The binder covered a stretch of a DUF3127 domain-containing protein made of strands and their adjoining loops, along with the end of the target's C-terminal tail. Aromatic side chains lay among polar and charged ones on this surface. The binder was a helical minibinder of 67 residues that met it mainly through its second and third helices.

Target sequence: MEIKGRVVANLGVQKGRSKAGNEWSKATVVVEYGDQYPKKIALDNMKNADSFGALEVGTEGTFHIEVESREFNGRWYTSVNCWKWETTQQAPAQPVQQPVYQQTQAPKDDMGDPLPF

Starting binder sequence: GEELIRRWYRAFQRAESFEALKRAYDRNFDELKRLAPEIGPEAADEVHEELENMYYARYTEIARRQQ

The predicted pose of the binder on its target:
Amino acid sequence: MEIKGRVVANLGVQKGRSKAGNEWSKATVVVEYGDQYPKKIALDNMKNADSFGALEVGTEGTFHIEVESREFNGRWYTSVNCWKWETTQQAPAQPVQQPVYQQTQAPKDDMGDPLPF
Amino acid sequence: GEELIRRWYRAFQRAESFEALKRAYDRNFDELKRLAPEIGPEAADEVHEELENMYYARYTEIARRQQ
């Protein structure tokens, strides 16, 4: 599934911790998309959190996402995992910049991993 | 209890790939779903959060190794 839009917020890399003290990292970026009635969607990435979390506000691109939900304890948890992205604008082009092709690699697994399921 | 969480932790730590980790997660999650009615909704949510934290932490570790 693809969303073509512009980064309007970057929430950075969130870190969390298990009780054993092992740390995890997740980057979240908010993309605005749609022509006449724009909508915003928060996109997550864990496999390449540093690269995803480095996207600047104003960056335009195509974001390849996987949306999944899982139920637990009467609630539905939805994840929006961005496993690949191609930017088109706003990255400062310095010296030998490729045009609008993929600037950052997708996660090595296709589709990436949403919420744990 | 603490023994359950330790067992889940060990199962995640044995996973060396995203695929193995997902299989371990699915098994642990299924066990949590069976346990949840016995321990009540507040305890179930707490254990669910810890399962998620342990999974995310191992996922992050595997991702770092592939960089």
């Amino acid at each position: 599934m693809e969303i073509k839009g512009r980064v309007v917020a970057n929430l950075g890399v969130q870190k969390g911790r298990s009780k054993a003290g092992n740390e995890w990292s997740k980057a979240t970026v908010v993309v605005e998309y749609g022509d006449q009635y724009p909508k915003k969607i928060a996109l997550d990435n864990m496999k390449n959190a540093d690269s995803f979390g480095a996207l600047e506000v104003g960056t335009e691109g195509t974001f390849h996402i996987e949306v999944e939900s899982r139920e637990f304890n009467g609630r539905w948890y939805t994840s929006v995992n961005c496993w690949k992205w191609e930017t088109t604008q706003q990255a400062p082009a310095q010296p030998v910049q490729q045009p609008v092709y993929q600037q950052t690699q997708a996660p090595k697994d296709d589709m990436g991993d949403p919420l744990p399921f | 209890g603490e023994e359950l969480i330790r067992r889940w932790y060990r199962a995640f730590q044995r996973a060396e790939s995203f695929e193995a980790l997902k299989r371990a997660y699915d098994r642990n999650f299924d066990e949590l779903k069976r346990l949840a009615p016995e321990i009540g909704p507040e305890a179930a949510d707490e254990v669910h959060e810890e399962l998620e934290n342990m999974y995310y932490a191992r996922y992050t570790e595997i991702a770092r190794r592939q960089q």

All structures and outcomes here were computed predictions, untested by experiment. Each candidate was made from the baseline, meaning the best design up to that point, and compared with it.

The model said N53D+Y56K greatly strengthened the interface with the target. Both substitutions lay in the binder's third helix. D53 did what the asparagine had done, resting against the target's R17 and S18 and hydrogen-bonding to W24, and its new negative charge may have suited the nearby arginine. K56 kept the tyrosine's contacts with the target's W24 and M46 but exchanged P116 for F117. Lysine has a long hydrocarbon stem, so it can lie against such groups despite its charged tip. Elsewhere, binder F18 gained contact with the tail at D113 and P114, while binder F29 left R70 and E52 left P116. Neither substitution could be credited alone, and both entered the baseline.

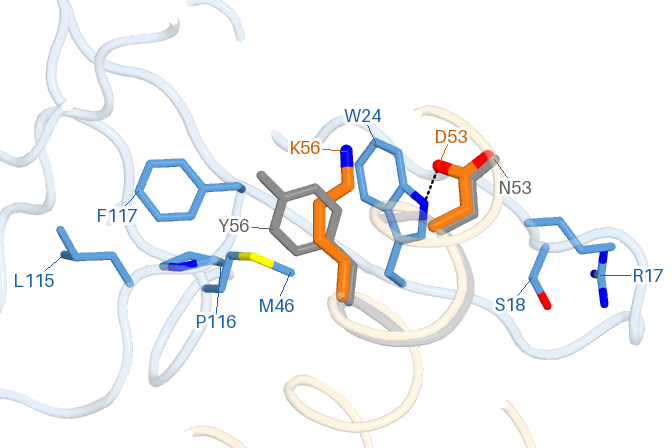
N53D+Y56K, with old side chains in gray, new ones in orange and target residues, including R17, W24, M46 and F117, in blue. Only one of the repeated predictions is pictured each time, with dashes for its possible hydrogen bonds; the discussion ignores those that don't recur across predictions.

In the A44L variant, predicted recognition of the target was far poorer than in the baseline. A44, in the third helix, had packed against the target's F72. With leucine there, the model could not place the binder reliably, so there were no new contacts to read. A plausible inference was that the space beside the ring fitted a methyl group and little more.

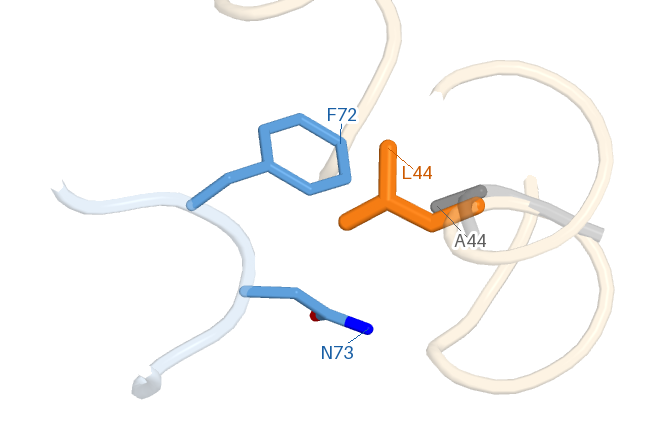
A44L laid onto the baseline's pose, beside target F72 and N73.

With D45T+E50H, the complex was predicted to form far less readily. In the third helix, D45 had hydrogen-bonded to the target's N73, while E50 had touched S18 and K19 and bonded to the K19 backbone. Again no trustworthy arrangement emerged. The candidate had removed acidic side chains from a helix facing basic target residues, which may have mattered, but the blame could not be divided between the substitutions.

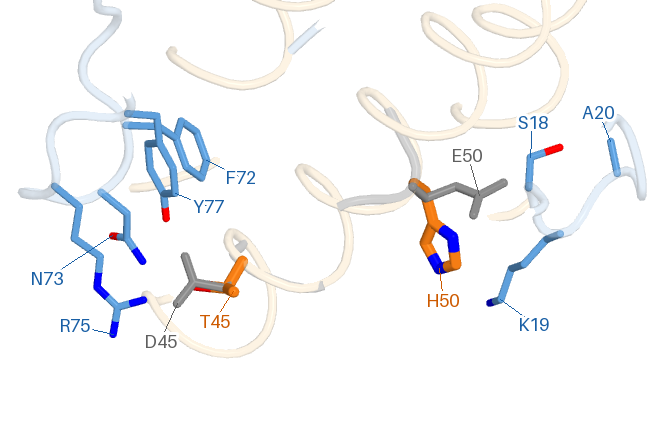
D45T+E50H laid onto the baseline's pose, with target S18, K19, N73 and R75.

H48F was predicted to render the binder more potent at binding the target. The histidine, in the third helix, had sat against the target's F72 and Y77, and phenylalanine had the same partners. The gain therefore probably came from the character of the ring: a larger, nonpolar one suits aromatic neighbors and has no nitrogens to strip of water on burial. F48 was carried forward.

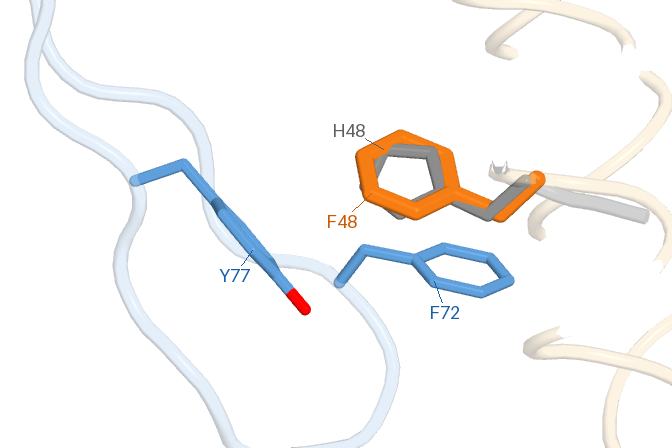
H48F next to target F72 and Y77.

According to the model, M54E+T60N sharply weakened the interface. In the third helix, M54 had only grazed the target's S18, whereas E54 packed against it and hydrogen-bonded to S18 and N22. N60 kept the threonine's contact with W24 and its bond to the S25 backbone, adding a bond to the M46 backbone. Binder E52 and K56 gained contacts with the tail, but binder Y9 lost its bond to N22, D53 left R17, and Y55 lost its bond to the L115 backbone. New hydrogen bonds had not made a better design, and this candidate alone could not show which substitution was responsible.

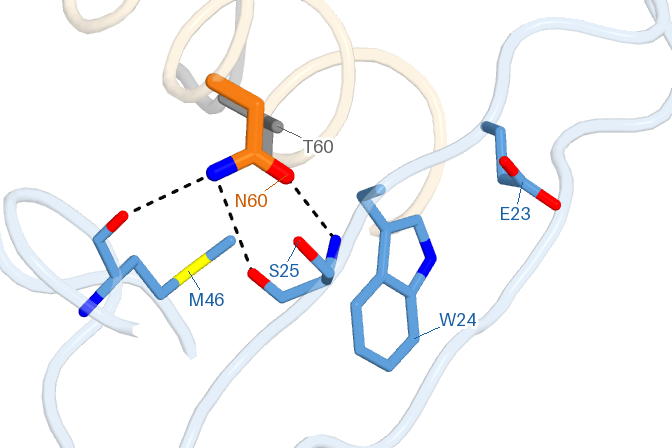
T60N, from the M54E+T60N candidate, with target W24, S25 and M46.

Modelled recognition in the E50D variant was about equal to that of the baseline. The shorter acid gave up the contact with the target's S18 and the bond to the K19 backbone, but it stayed against K19 and formed a salt bridge with it. One way of holding that loop had apparently been traded for another of similar value. The baseline kept E50.

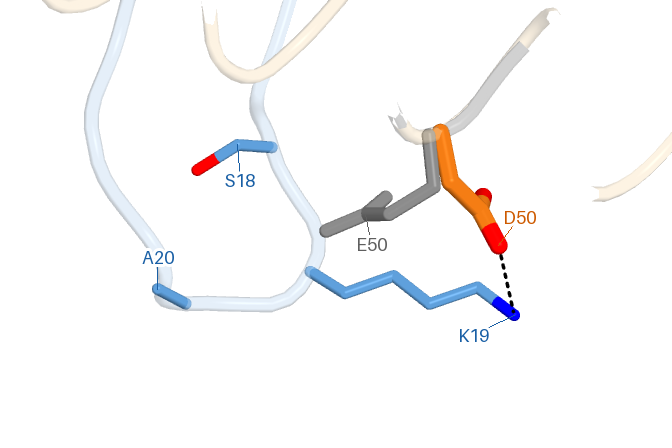
E50D beside target S18, K19 and A20.

When the binder underwent Y9D, its complex was expected to form more readily. Y9, in the first helix, had lain against the target's A20 and hydrogen-bonded to N22, whereas aspartate scarcely reached either. Binder E50 also lost contact with S18, and Y59 lost a bond to the P114 backbone. An unfavorable approach between binder E19 and target D113, both acidic, disappeared, which may have helped, but the contacts did not clearly explain the gain. D9 joined the baseline.

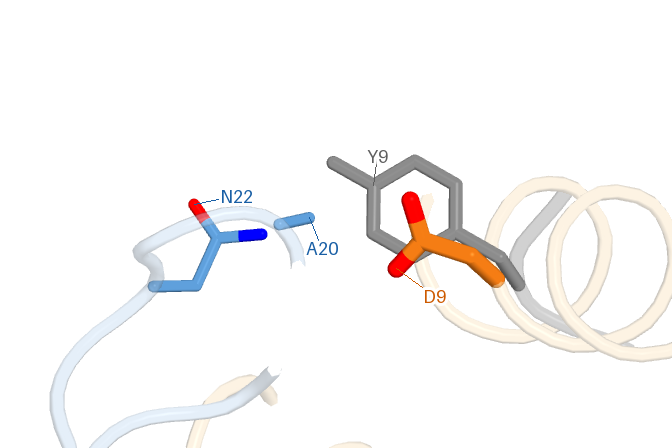
Y9D near target A20 and N22.

K56Q left the binder less potent in the prediction. Glutamine still lay against the target's W24 and M46 but no longer touched F117. It is shorter than lysine and uncharged, so the lost reach to the tail, the lost charge or both could have accounted for the decline. The result suggested that the lysine was useful in its own right, and it stayed.

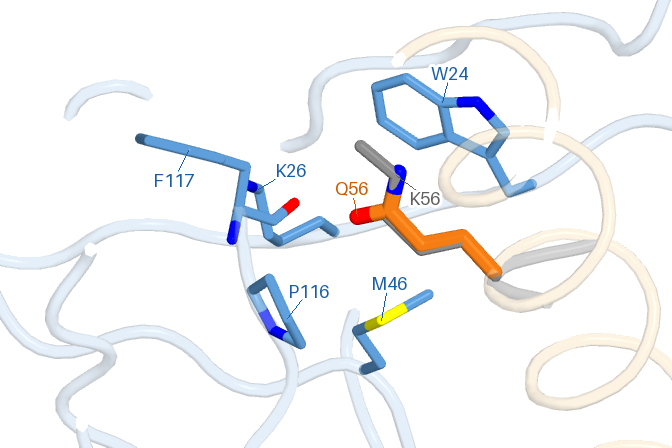
K56Q among target W24, M46 and F117.

The model said T60N, made on its own, greatly weakened the interface. As before, asparagine kept the contact with the target's W24 and the bond to the S25 backbone, and it added the bond to the M46 backbone. Binder D9 even gained a bond to N22, and E50 regained S18. These contacts did not explain the loss. Threonine's methyl group may have fitted against the tryptophan better than a polar amide could. Whatever the cause, T60N was enough to do the harm without M54E.

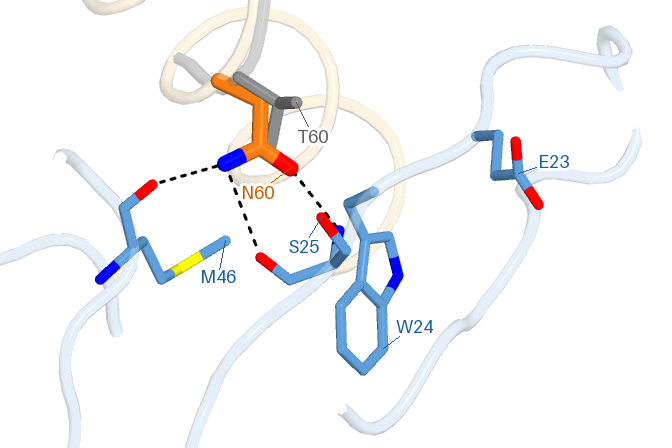
T60N with target E23, W24, S25 and M46.

In the D45W variant, computed recognition was much poorer than in the baseline. Tryptophan gave up the aspartate's hydrogen bond to the target's N73 and settled against F72 and Y77, and the binder shifted on the target. Binder P41 lost its backbone bond to N73, A44 came away from F72, and F48 came away from Y77. The large ring seemed to compete for an aromatic surface that its neighbors already covered.

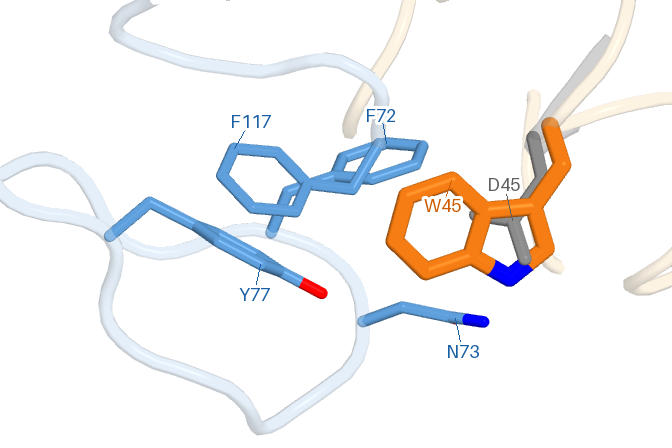
D45W with target F72, N73 and Y77.

With Y25H, the complex was predicted to form about as readily as before. Y25, in the second helix, had packed against the target's R70, and histidine hydrogen-bonded to that arginine instead. Binder E52 gained a salt bridge with R70, and Y59 recovered its bond to the P114 backbone. Arginine offers both a flat face and hydrogen-bond donors, which may be why either ring served. The tyrosine was retained.

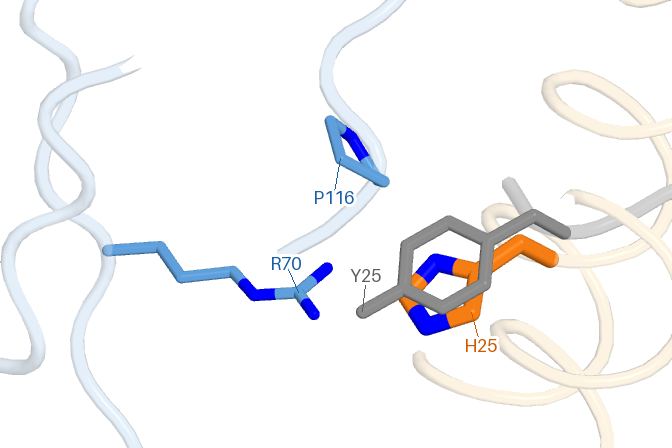
Y25H near target R70 and P116.

P41E+E52L was expected to leave the binder about as potent as the baseline. At position 41, early in the third helix, glutamate kept the bond to the target's N73, which came from the binder's backbone. Farther along, E52 had bonded to the backbone of the target's F117, while leucine found no lasting partner. Binder D45 gained a salt bridge with R75. Either the bond to the tail was worth little or the other changes made up for it. Neither substitution was kept.

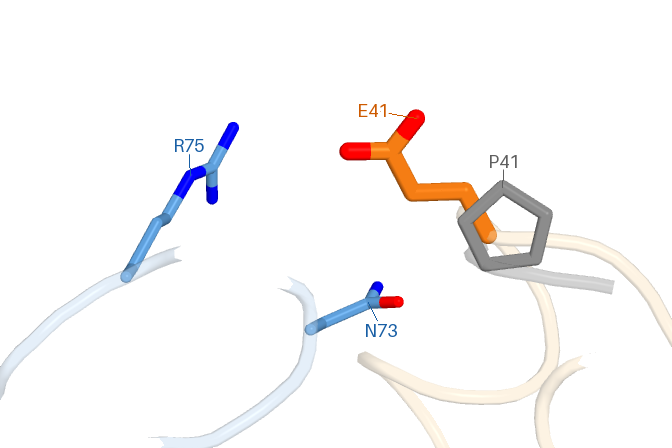
P41E, from the P41E+E52L candidate, beside target N73 and R75.

The model said P41H left the interface about as strong as it had been. Histidine preserved the backbone bond to the target's N73 and added packing and a further hydrogen bond with that residue. Binder Y25 also touched L115, and Y59 touched D113. None of this brought a clear gain. Proline, glutamate and histidine had all supported the same backbone bond, suggesting that the side chain mattered little here, and P41 stayed.

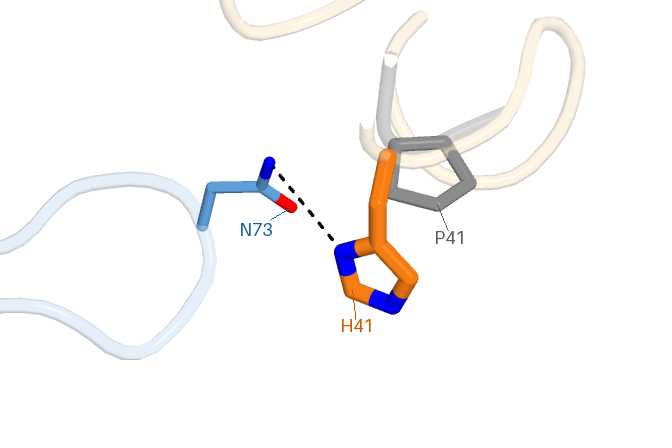
P41H beside target N73.

In the A57F variant, predicted recognition fell far below that of the baseline. A57, in the third helix, had rested against the target's N22. With phenylalanine in its place, the model found no dependable way to seat the binder. The helix probably ran too close to the target's strand at this point to admit a ring.

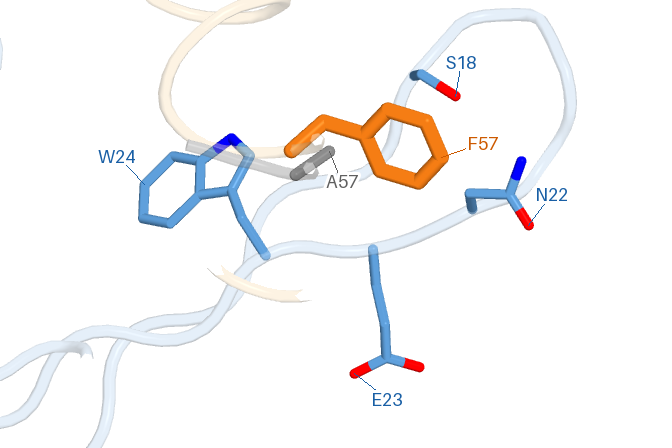
A57F with target S18, N22, E23 and W24.

When the binder underwent K56I, its complex was expected to form far less readily. The lysine had spanned the target's W24, M46 and F117, and the isoleucine variant had no reliable placement. Hydrophobic neighbors were evidently not reason enough for a hydrophobic replacement. Isoleucine is short, uncharged and branched close to the backbone. Taken with the milder decline for glutamine, this suggested a preference for a long, flexible side chain, perhaps helped by positive charge.

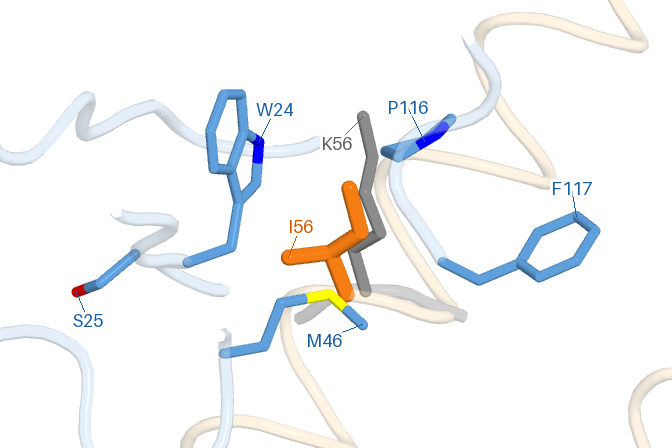
K56I among target W24, M46, P116 and F117.

F48H+T60N rendered the binder much less potent in the prediction. The restored histidine touched the target's F72 and Y77, as phenylalanine had, and N60 once more added a bond to the M46 backbone while keeping W24 and S25. The contacts gave no explanation, but the outcome agreed with the separate comparisons, which had favored phenylalanine at 48 and threonine at 60. How much the histidine added to the loss was unclear.

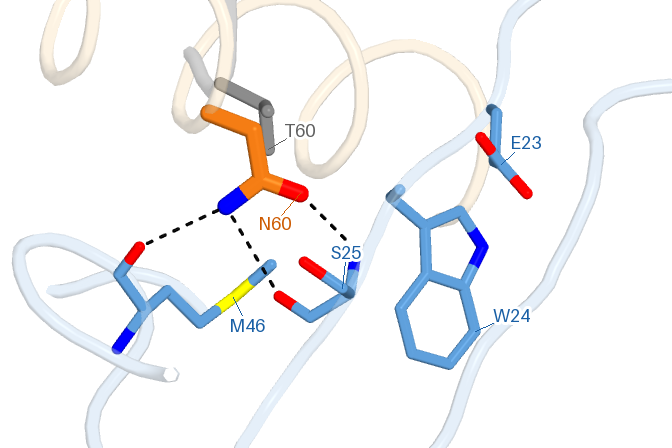
T60N, from the F48H+T60N candidate, with target W24, S25 and M46.

The model said A44L, now made on a baseline carrying F48 and D9, again greatly weakened the interface. This time the binder could be placed, with leucine against the target's F72 and N73. However, binder A36 lost contact with F72, and both the P41 backbone and D45 lost their bonds to N73. This supported the earlier inference of crowding: the larger side chain seemed to reach the target at its neighbors' expense.

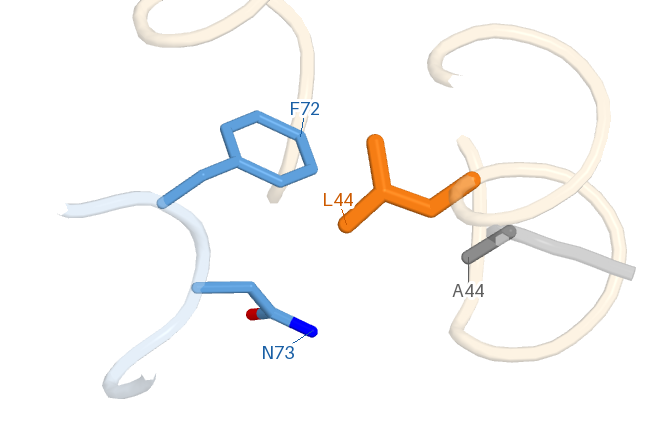
A44L against target F72 and N73.

The best design overall carried Y9D+H48F+N53D+Y56K. It was predicted to bind far better than the starting design, and the model was confident of its interface.

Final binder sequence: GEELIRRWDRAFQRAESFEALKRAYDRNFDELKRLAPEIGPEAADEVFEELEDMYKARYTEIARRQQ

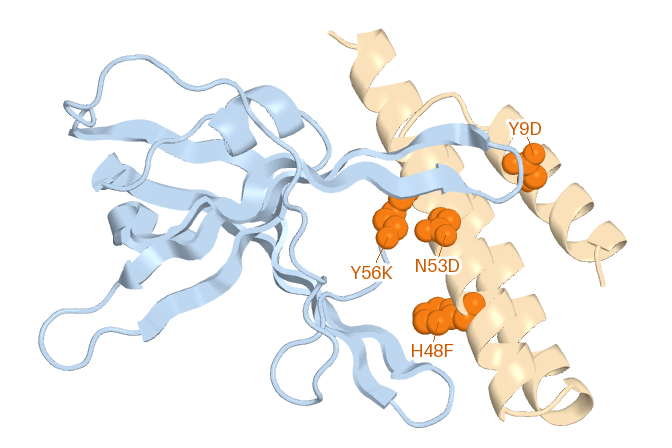
The whole final complex, with the target in pale blue, the binder in pale orange and the side chains that differ from the start as orange spheres.

The predictions favored a binder that held the target around both F72 and W24. Binder F29, L32, K33, A36, A44 and F48 surrounded the target's F72, with a nonpolar aromatic ring preferred at 48 and a small side chain at 44. Beside them, the backbone at 41 and the aspartate at 45 bonded to N73. Binder D26 and K33 formed salt bridges with R70 and E71, though they were never varied.

Around the target's W24, the predictions favored a long, flexible lysine at 56 that also reached M46 and F117, threonine at 60 and a small residue at 57. Aspartate at 53 bonded to W24 but was tested only alongside K56. Either acid served at 50, facing K19. Positions 25 and 41 tolerated the alternatives tried, and aspartate was preferred to tyrosine at 9, although it made less contact.

The changes to avoid were added bulk at 44, 45 or 57, shorter neutral side chains at 56, and asparagine at 60. On this surface, the predictions favored side chains that fitted the available space and preserved their neighbors' contacts, while an extra hydrogen bond was no assurance of improvement.